Nanobody mutations against the ribosomal protein eL33, worked through one design at a time

The target is the large ribosomal subunit protein eL33 from Candidatus Parvarchaeota, and the binder is a nanobody.
Target sequence: MAKIVSYKRGRKTQKMNQAIASIEKVSNREEAGKYIGKRVEIAFSKTSIKGVVVKPHGNRGKVVIRFRRGLPGQAMNREIKLD
Starting nanobody: QVQLVESGGGLVQAGGSLRLSCAASGNLSNFHIWGWYRQTPGSQRELVATIYIDKGKPAGNTNYVDSVKGRFTISGDNAKNTVYLQMSSLKPEDTAVYYCNLYDFPDDDDGFDDYWGQGTQVTVSS

This is the structural model for those sequences.
């Protein structure tokens, strides 16, 4: 399981299409690196948004996820389904 | 617009080997991620392996589903815009249609493009 812990803006400043996420049982950068390329999906009430892990973030097992389109404003702490 | 064409599937006895290839037509961005998926009748498509490509750098991260670790190897050839899946120690449970997938990341875009091949059958007889 993964959770969004903060947002990142893409080059379109009106859309937050990237996020920093924590992954269950992942606590260091080496383990986070194994998730690069991992497919993800975040579900909302009527839709879902596909994304992918693109790089490690920091040294504590966080990752950057790039989503196919901008996240709604209330995505914080939502669970992300890892493929 | 990118099109993906898989090849290399077929019938092989258990313990044997096959090498799948997938070639992309068109221009790929500096960053892209290849994936191999497989699907059996009545099941959802399963991700098998991925490889992260950054053109001009050494081969990027690979990831594998646990059931194929040590038996399958994903690799890329940037000059040919091609990904491979080397499958060895094949088991009957590896029988599936194998699909090539590509996530392409334009440098200045907020999103990514998602492309799929039509699949190639792999059948492992006991």
Everything below, structures and outcomes alike, was computed by a structure prediction model rather than measured, and real binding may differ.

With I33Y, N101D and P106D in place, binding to the target was predicted to be far weaker than for the current lead, which at this point was the starting design. I33, in CDR1, had packed against the target's G37 and V52. In CDR3, N101 hydrogen-bonded to R39, and the backbone of P106 did the same to R66. The model found no dependable docking for the variant, so there are no new contacts to compare. Tyrosine is much bulkier than isoleucine, so crowding at 33 is a possible cause, but three mutations changed together.

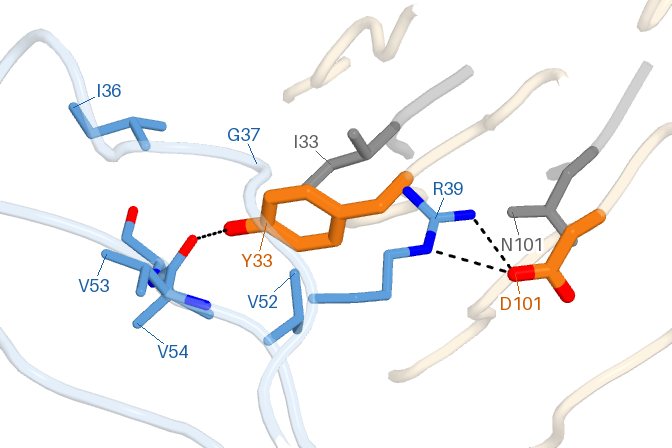
Close-up of I33Y and N101D, old side chains in gray and new ones in orange, with target residues including G37, R39 and V52 in blue. Here and below, any dashes link polar atoms that lie close in one sampled model; the description keeps to bonds found in a majority of the models.

Provided Y103F and D108K were present, the binder's hold on the target was predicted to tighten. Both sit in CDR3, and both were carried forward. Y103 had packed on the target's R39; F103 kept that and added V52, a greasy neighbor that probably suits a ring without a hydroxyl. D108 had touched nothing steadily, and K108 only grazed K12, so the contacts say little about its share. Elsewhere, F31 picked up V54 and D114 formed a salt bridge with R39, while P106 lost its backbone bond to R66.

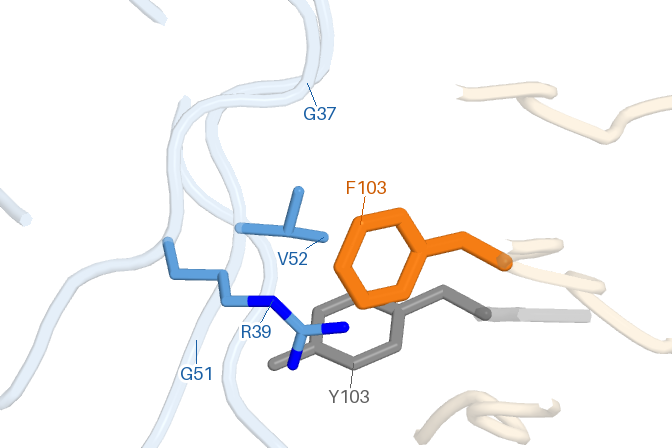
Close-up of Y103F beside the target's G37, R39, G51 and V52.

Looked at D110P and F112Y next, both in CDR3. Predicted call: enhanced binding, so both joined the current lead. D110 had packed on the target's G10 and N17, with backbone hydrogen bonds to N17 and R66. P110 kept the backbone bonds and the N17 contact but let go of G10. Y112 covered the same stretch as F112 had: G51, V52, R66, F67 and R68. Tyrosine keeps the aromatic ring and adds a polar hydroxyl, which may suit this mixed surface, though the contact list itself doesn't explain the gain.

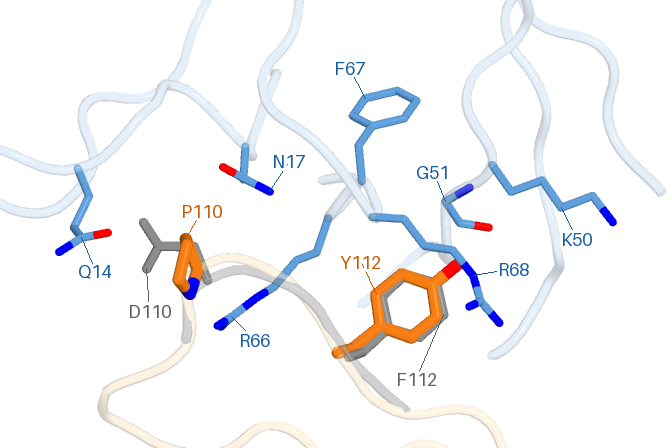
Close-up of F112Y and D110P with target residues including N17, G51, R66, F67 and R68.

Computed F105E and D109Q vs. the current lead; the predicted outcome was strongly negative for binding, and the lead stayed. F105, in CDR3, had packed on the target's V52, V54 and R66. E105 made a salt bridge with R66 but lost both valines. Q109 kept the backbone hydrogen bond to R66 that D109 had made. P110 lost its backbone bonds to N17 and R66. A plausible reading is that one charge pair didn't repay the lost greasy contact, although the two mutations were not separated.

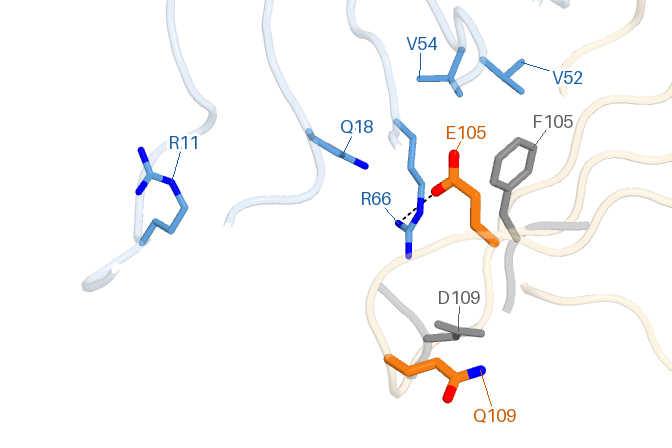
Close-up of F105E and D109Q with the target's R11, Q18, V52, V54 and R66.

Predicted consequence of I33Y plus F103Y: severely weakened binding, so neither was kept. I33 had rested on the target's G37, and F103 on R39 and V52. The model gave no trustworthy placement for the pair, which leaves the new contacts unknown. Y103 was already present in the starting design, so tyrosine there is not impossible in itself. The added bulk at 33 is again a reasonable suspect, but only a suspect.

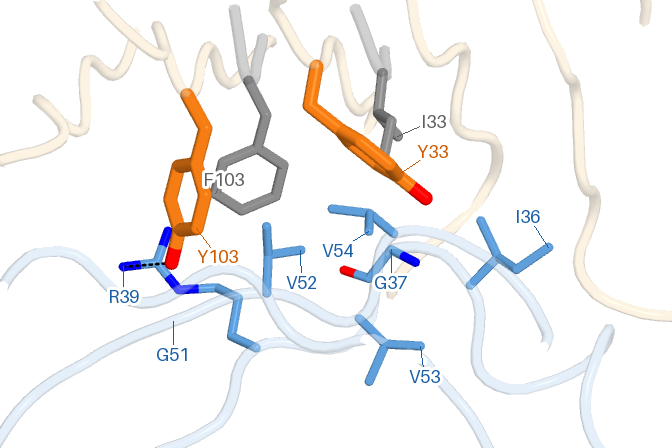
Close-up of I33Y and F103Y with target residues including I36, G37, R39 and V52.

With F31P, F105Y and Y112S in place, binding to the target was predicted to be far weaker than for the current lead, which was left unchanged. F31, in CDR1, had packed on the target's V54; F105 had covered V52, V54 and R66; Y112 had spread over G51, V52, R66, F67 and R68. No reliable pose came back. Serine is far smaller than tyrosine and has no ring, so much of the cover at 112 was probably lost, but the other two mutations may have contributed.

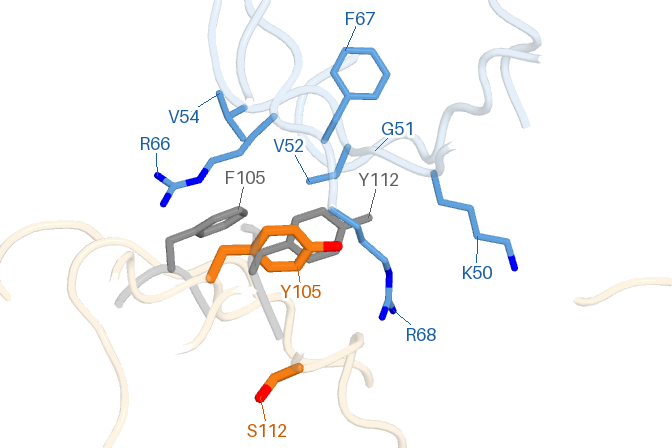
F105Y and Y112S laid onto the earlier design's pose, near target residues including V52, V54, R66, F67 and R68.

Provided Y52W, F105V and P110L were present, the binder's hold on the target was predicted to loosen badly, and the lead carried on without them. Y52, in CDR2, had packed on the target's I36. F105 had held V52, V54 and R66, and P110 had touched N17 while its backbone bonded to N17 and R66. The prediction was too uncertain to show what replaced any of this. Valine is much smaller than phenylalanine, which may have left a gap at 105, but nothing here isolates it.

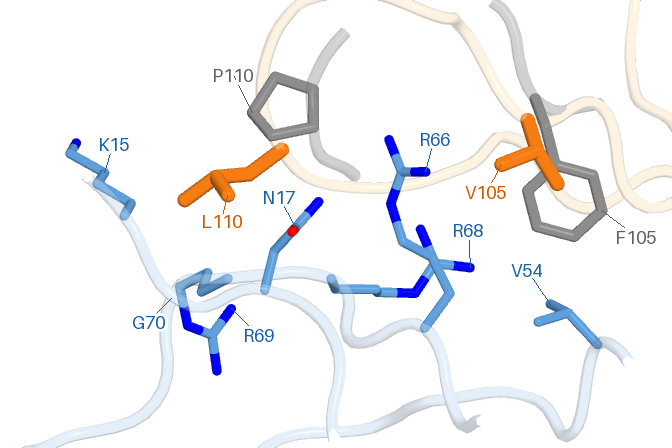
Close-up of P110L and F105V with target residues including N17, V54, R66 and R68.

Looked at G111I and Y112T, neighbors in CDR3. Predicted call: greatly reduced binding, with the current lead retained. G111 had given a backbone hydrogen bond to the target's R66; I111 instead packed on R68 and bonded to it backbone to backbone. T112 kept only a backbone bond to R68 in place of tyrosine's broad cover. The whole binder also settled differently, and D109 and P110 lost contacts. Losing the large ring at 112 is a likely part of the problem, but G111I changed at the same time.

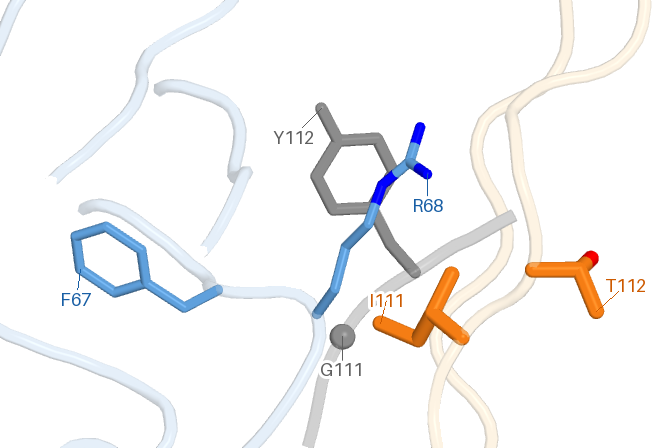
The old binder laid onto the new pose for Y112T and G111I, near the target's F67 and R68.

Computed Y52R, D109Y and D113Y vs. the current lead; the predicted outcome was positive for binding, and all three were carried forward. R52, in CDR2, still packed on the target's I36, as Y52 had. In CDR3, Y109 kept the backbone hydrogen bond to R66, and position 113 had no steady contact before or after. I33 gained V54. Two acids were removed, yet the target patch is rich in positive charge, so simple charge matching doesn't account for the gain, and the contacts don't say which mutation helped.

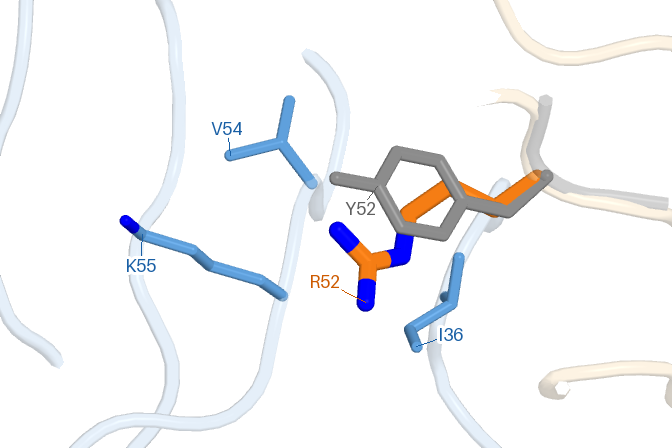
Close-up of Y52R with the target's I36, V54 and K55.

Predicted consequence of F31M plus Y112T: severely weakened binding, so the lead stood. M31 still packed on the target's V54, as F31 had. T112 kept V52 and its side chain hydrogen-bonded to the backbone of R66, but contact with G51, F67 and R68 was gone. I33 added I36, R52 added K55, and P106 regained a backbone bond to R66. Those additions evidently didn't compensate, and the small, ringless threonine is the likelier weak point.

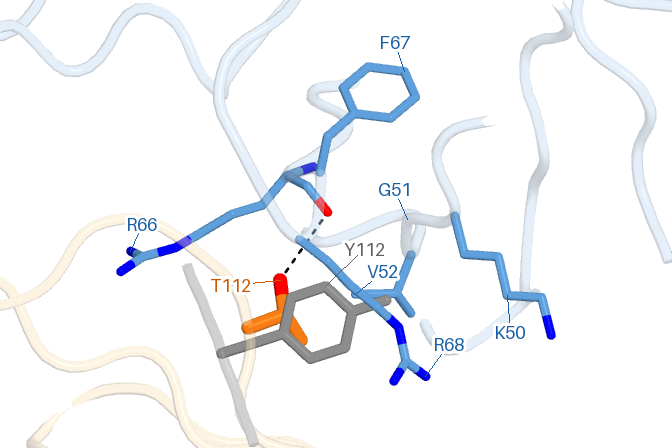
Close-up of Y112T with the target's K50, G51, V52, R66, F67 and R68.

With F31N, T50F and D114E in place, binding to the target was predicted to be weaker than for the current lead, and none was adopted. N31 made only slight contact with the target's V54. In CDR2, the side chain of T50 had hydrogen-bonded to the backbone of I36; F50 packed on I36 and G37 instead. E114 kept D114's salt bridges with R39 and R68. N101 lost its hydrogen bond to R39. Polar asparagine is probably a poor partner for V54, but T50F could equally have mattered.

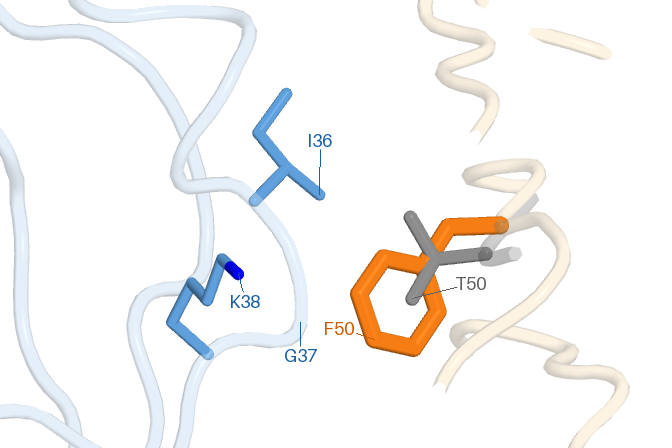
Close-up of T50F with the target's I36, G37 and K38.

Provided R52V and D114W were present, the binder's hold on the target was predicted to loosen badly, and the lead remained. R52 had packed on the target's I36, and D114, in CDR3, had formed salt bridges with R39 and R68. No believable pose emerged, so the replacements can't be traced. Tryptophan carries no charge, so it could not have kept those salt bridges. That is a fair reason for suspicion, though R52V was never tested apart from it.

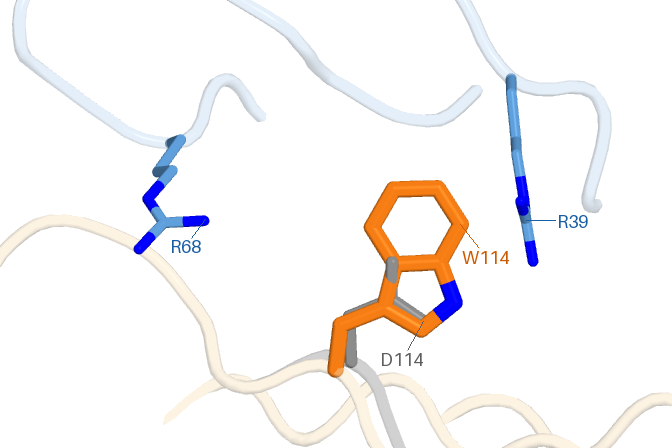
Close-up of D114W with the target's R39 and R68.

Looked at F31L, H32N and F105L. Predicted call: next to no change in binding, so the current lead was kept. L31 only brushed the target's V54, and L105 held R66 but not V52 or V54. Position 32, in CDR1, had no steady contact either way. I33 moved from G37 to I36, P106 gained a backbone bond to R66, and Y109 lost its own. Leucine is still greasy, which may be why both swaps were tolerated.

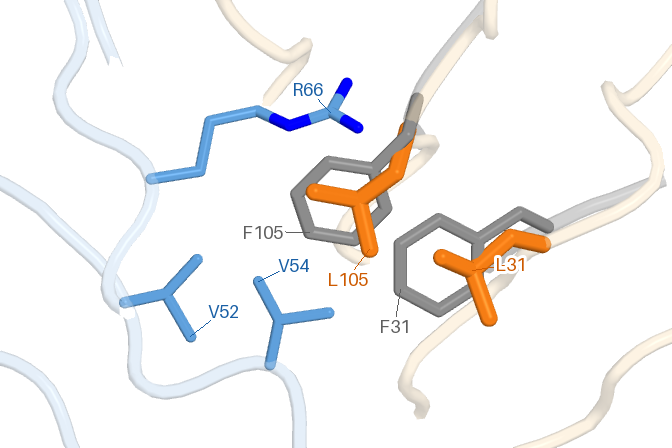
Close-up of F105L and F31L with the target's V52, V54 and R66.

Computed I33V and G111K vs. the current lead; the predicted outcome was strongly negative for binding, and neither was kept. I33 had packed on the target's G37 and V54, and G111 had supplied a backbone hydrogen bond to R66. The model could not place the variant with any assurance. Lysine brings bulk and positive charge where glycine had sat close to an arginine, so repulsion is plausible, but the slightly smaller valine at 33 can't be excluded.

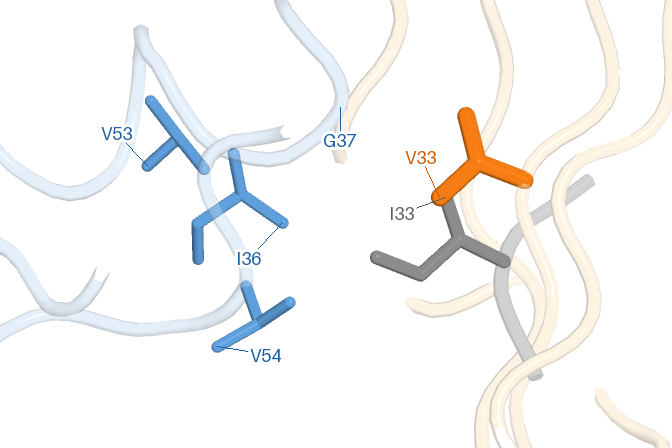
Close-up of I33V with the target's I36, G37, V53 and V54.

Predicted consequence of F31Y, F103Y and Y112N: severely weakened binding, with the lead unchanged. Y31 lost the target's V54 altogether, and Y103 kept V52 but not R39. N112 packed on R66 and hydrogen-bonded to it and to the backbone of F67, a narrower footprint than tyrosine's. The binder shifted on the surface, and Y37 and W116, both framework residues, lost R39. Asparagine's hydrogen bonds probably couldn't stand in for the ring, but the three mutations remain tangled.

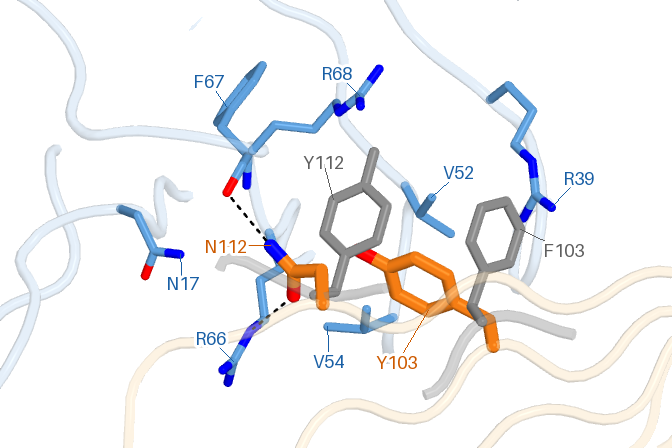
Close-up of Y112N and F103Y with target residues including R39, V52, R66, F67 and R68.

With F105L and D107S in place, binding to the target was predicted to be about the same as for the current lead, which therefore stayed. L105 kept the target's V54 and R66 and gave up V52. Position 107, in CDR3, touched nothing steadily before or after, and P106 gained a backbone hydrogen bond to R66. As a medium-sized greasy side chain, leucine probably does most of what phenylalanine did here.

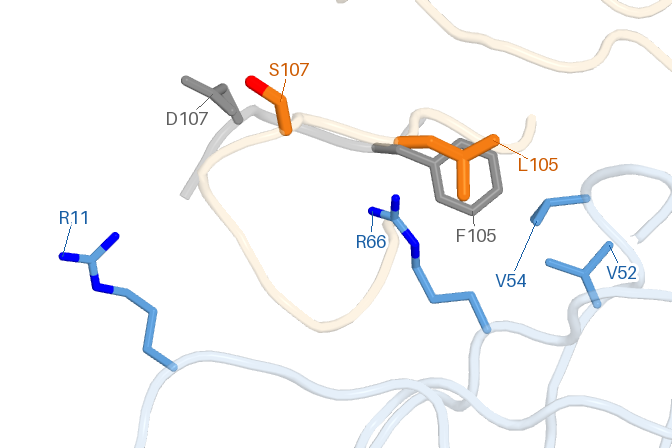
Close-up of F105L and D107S with the target's R11, V52, V54 and R66.

Provided F105Q, D107Q and P110W were present, the binder's hold on the target was predicted to loosen badly, and all three were dropped. Q105 kept the target's R66 but lost V52 and V54. W110 packed on N17 and R69 and kept its backbone bond to N17, but not the one to R66. Q107 made no steady contact, and D114 lost its salt bridge with R68. Polar glutamine is a poor match for two valines, which may explain part of the drop; the bulky tryptophan is another candidate.

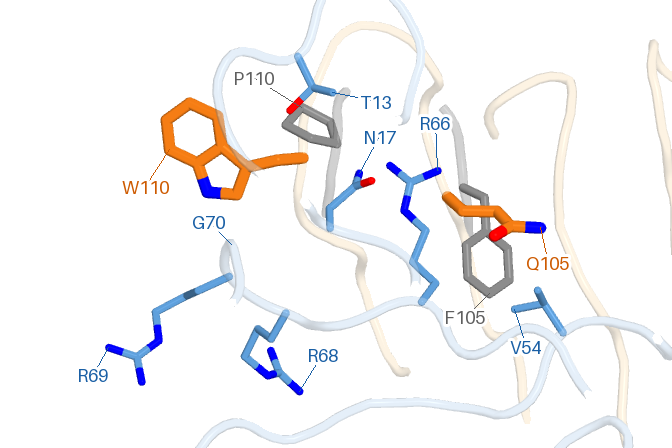
Close-up of P110W and F105Q with target residues including N17, V54, R66 and R69.

Looked at F103L and Y112F. Predicted call: reduced binding, so the current lead stayed. L103 still packed on the target's R39 and V52. F112 kept all of Y112's packing and even added a backbone hydrogen bond to R68. Around them, R52 lost I36, and T50 swapped its hydrogen bond to the backbone of I36 for packing on I36. Losing the ring at 103 or the hydroxyl at 112 might matter, but the direct contacts don't explain the drop.

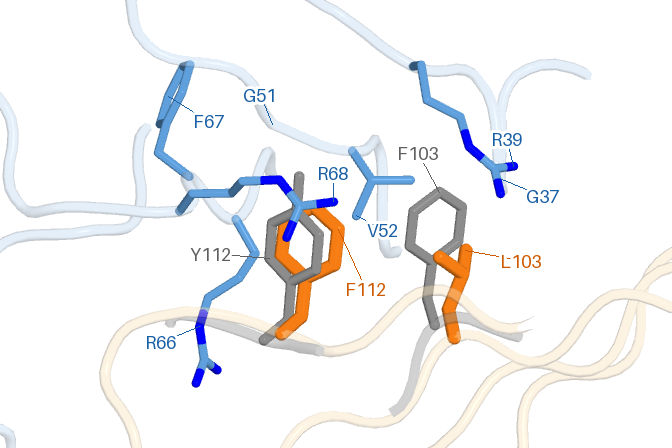
Close-up of Y112F and F103L with target residues including R39, V52, R66, F67 and R68.

Computed G111Q and Y112R vs. the current lead; the predicted outcome was strongly negative for binding, and the lead stood. G111 had offered its backbone to the target's R66, and Y112 had lain across G51, V52, R66, F67 and R68. No dependable pose was returned. R112 would put a positive charge beside R66 and R68, so repulsion is a sensible guess, with G111Q as a second possible cause.

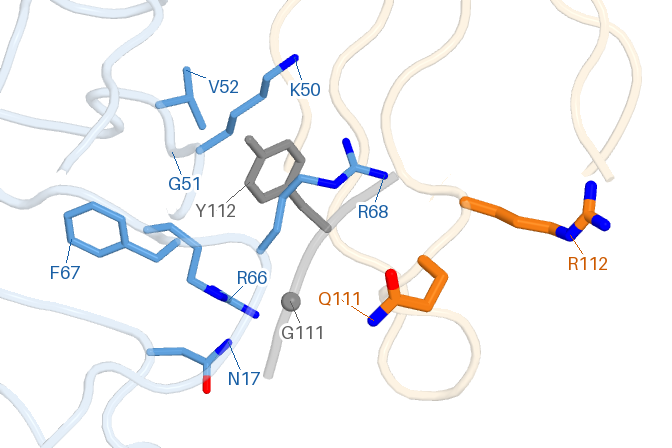
Y112R and G111Q laid onto the earlier design's pose, near target residues including N17, R66, F67 and R68.

The overall best was therefore the design carrying Y52R, Y103F, D108K, D109Y, D110P, F112Y and D113Y, with predicted binding far stronger than the starting nanobody's.
Final sequence: QVQLVESGGGLVQAGGSLRLSCAASGNLSNFHIWGWYRQTPGSQRELVATIRIDKGKPAGNTNYVDSVKGRFTISGDNAKNTVYLQMSSLKPEDTAVYYCNLFDFPDKYPGYYDYWGQGTQVTVSS

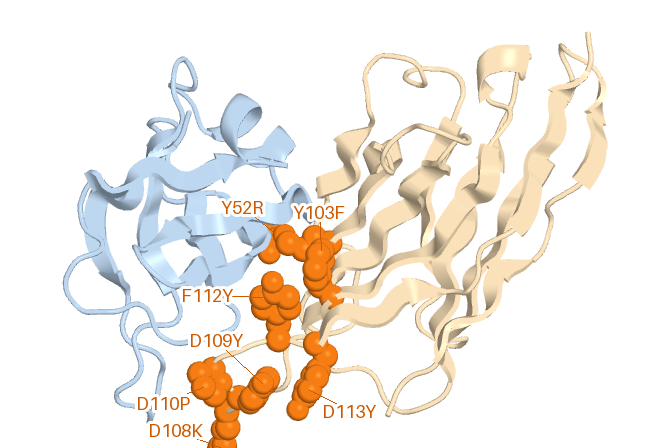
The whole final complex, target in pale blue and binder in pale orange, with side chains that differ from the start as orange spheres.

What this target seems to want is a binder that covers its greasy spots and respects its many positive charges. The predictions favor a large aromatic at 112, lying over G51, V52, R66, F67 and R68: every design with S, T, N or R there fell far behind, always alongside other mutations. Tyrosine looks preferable to phenylalanine, with less certainty. At 105, keep a greasy side chain of good size facing V52 and V54. Phenylalanine and leucine both served, while designs with E, Q, V or Y did badly, each in company. At 103, phenylalanine against R39 and V52 is the safest choice. At 31, phenylalanine or leucine near V54 is reasonable, while N, P and Y appeared only in weaker designs.

Isoleucine at 33 is best left alone, since designs with Y or V there all failed, though never as single changes. The same caution covers G111, whose backbone meets R66, and P110, which sits against N17. An acid at 114 suits R39 and R68; glutamate kept those salt bridges, though in a weaker design. R52 works against I36, but its own contribution is unproven. Above all, avoid trading greasy cover for a lone charge or hydrogen bond, and avoid adding positive charge beside R66 and R68.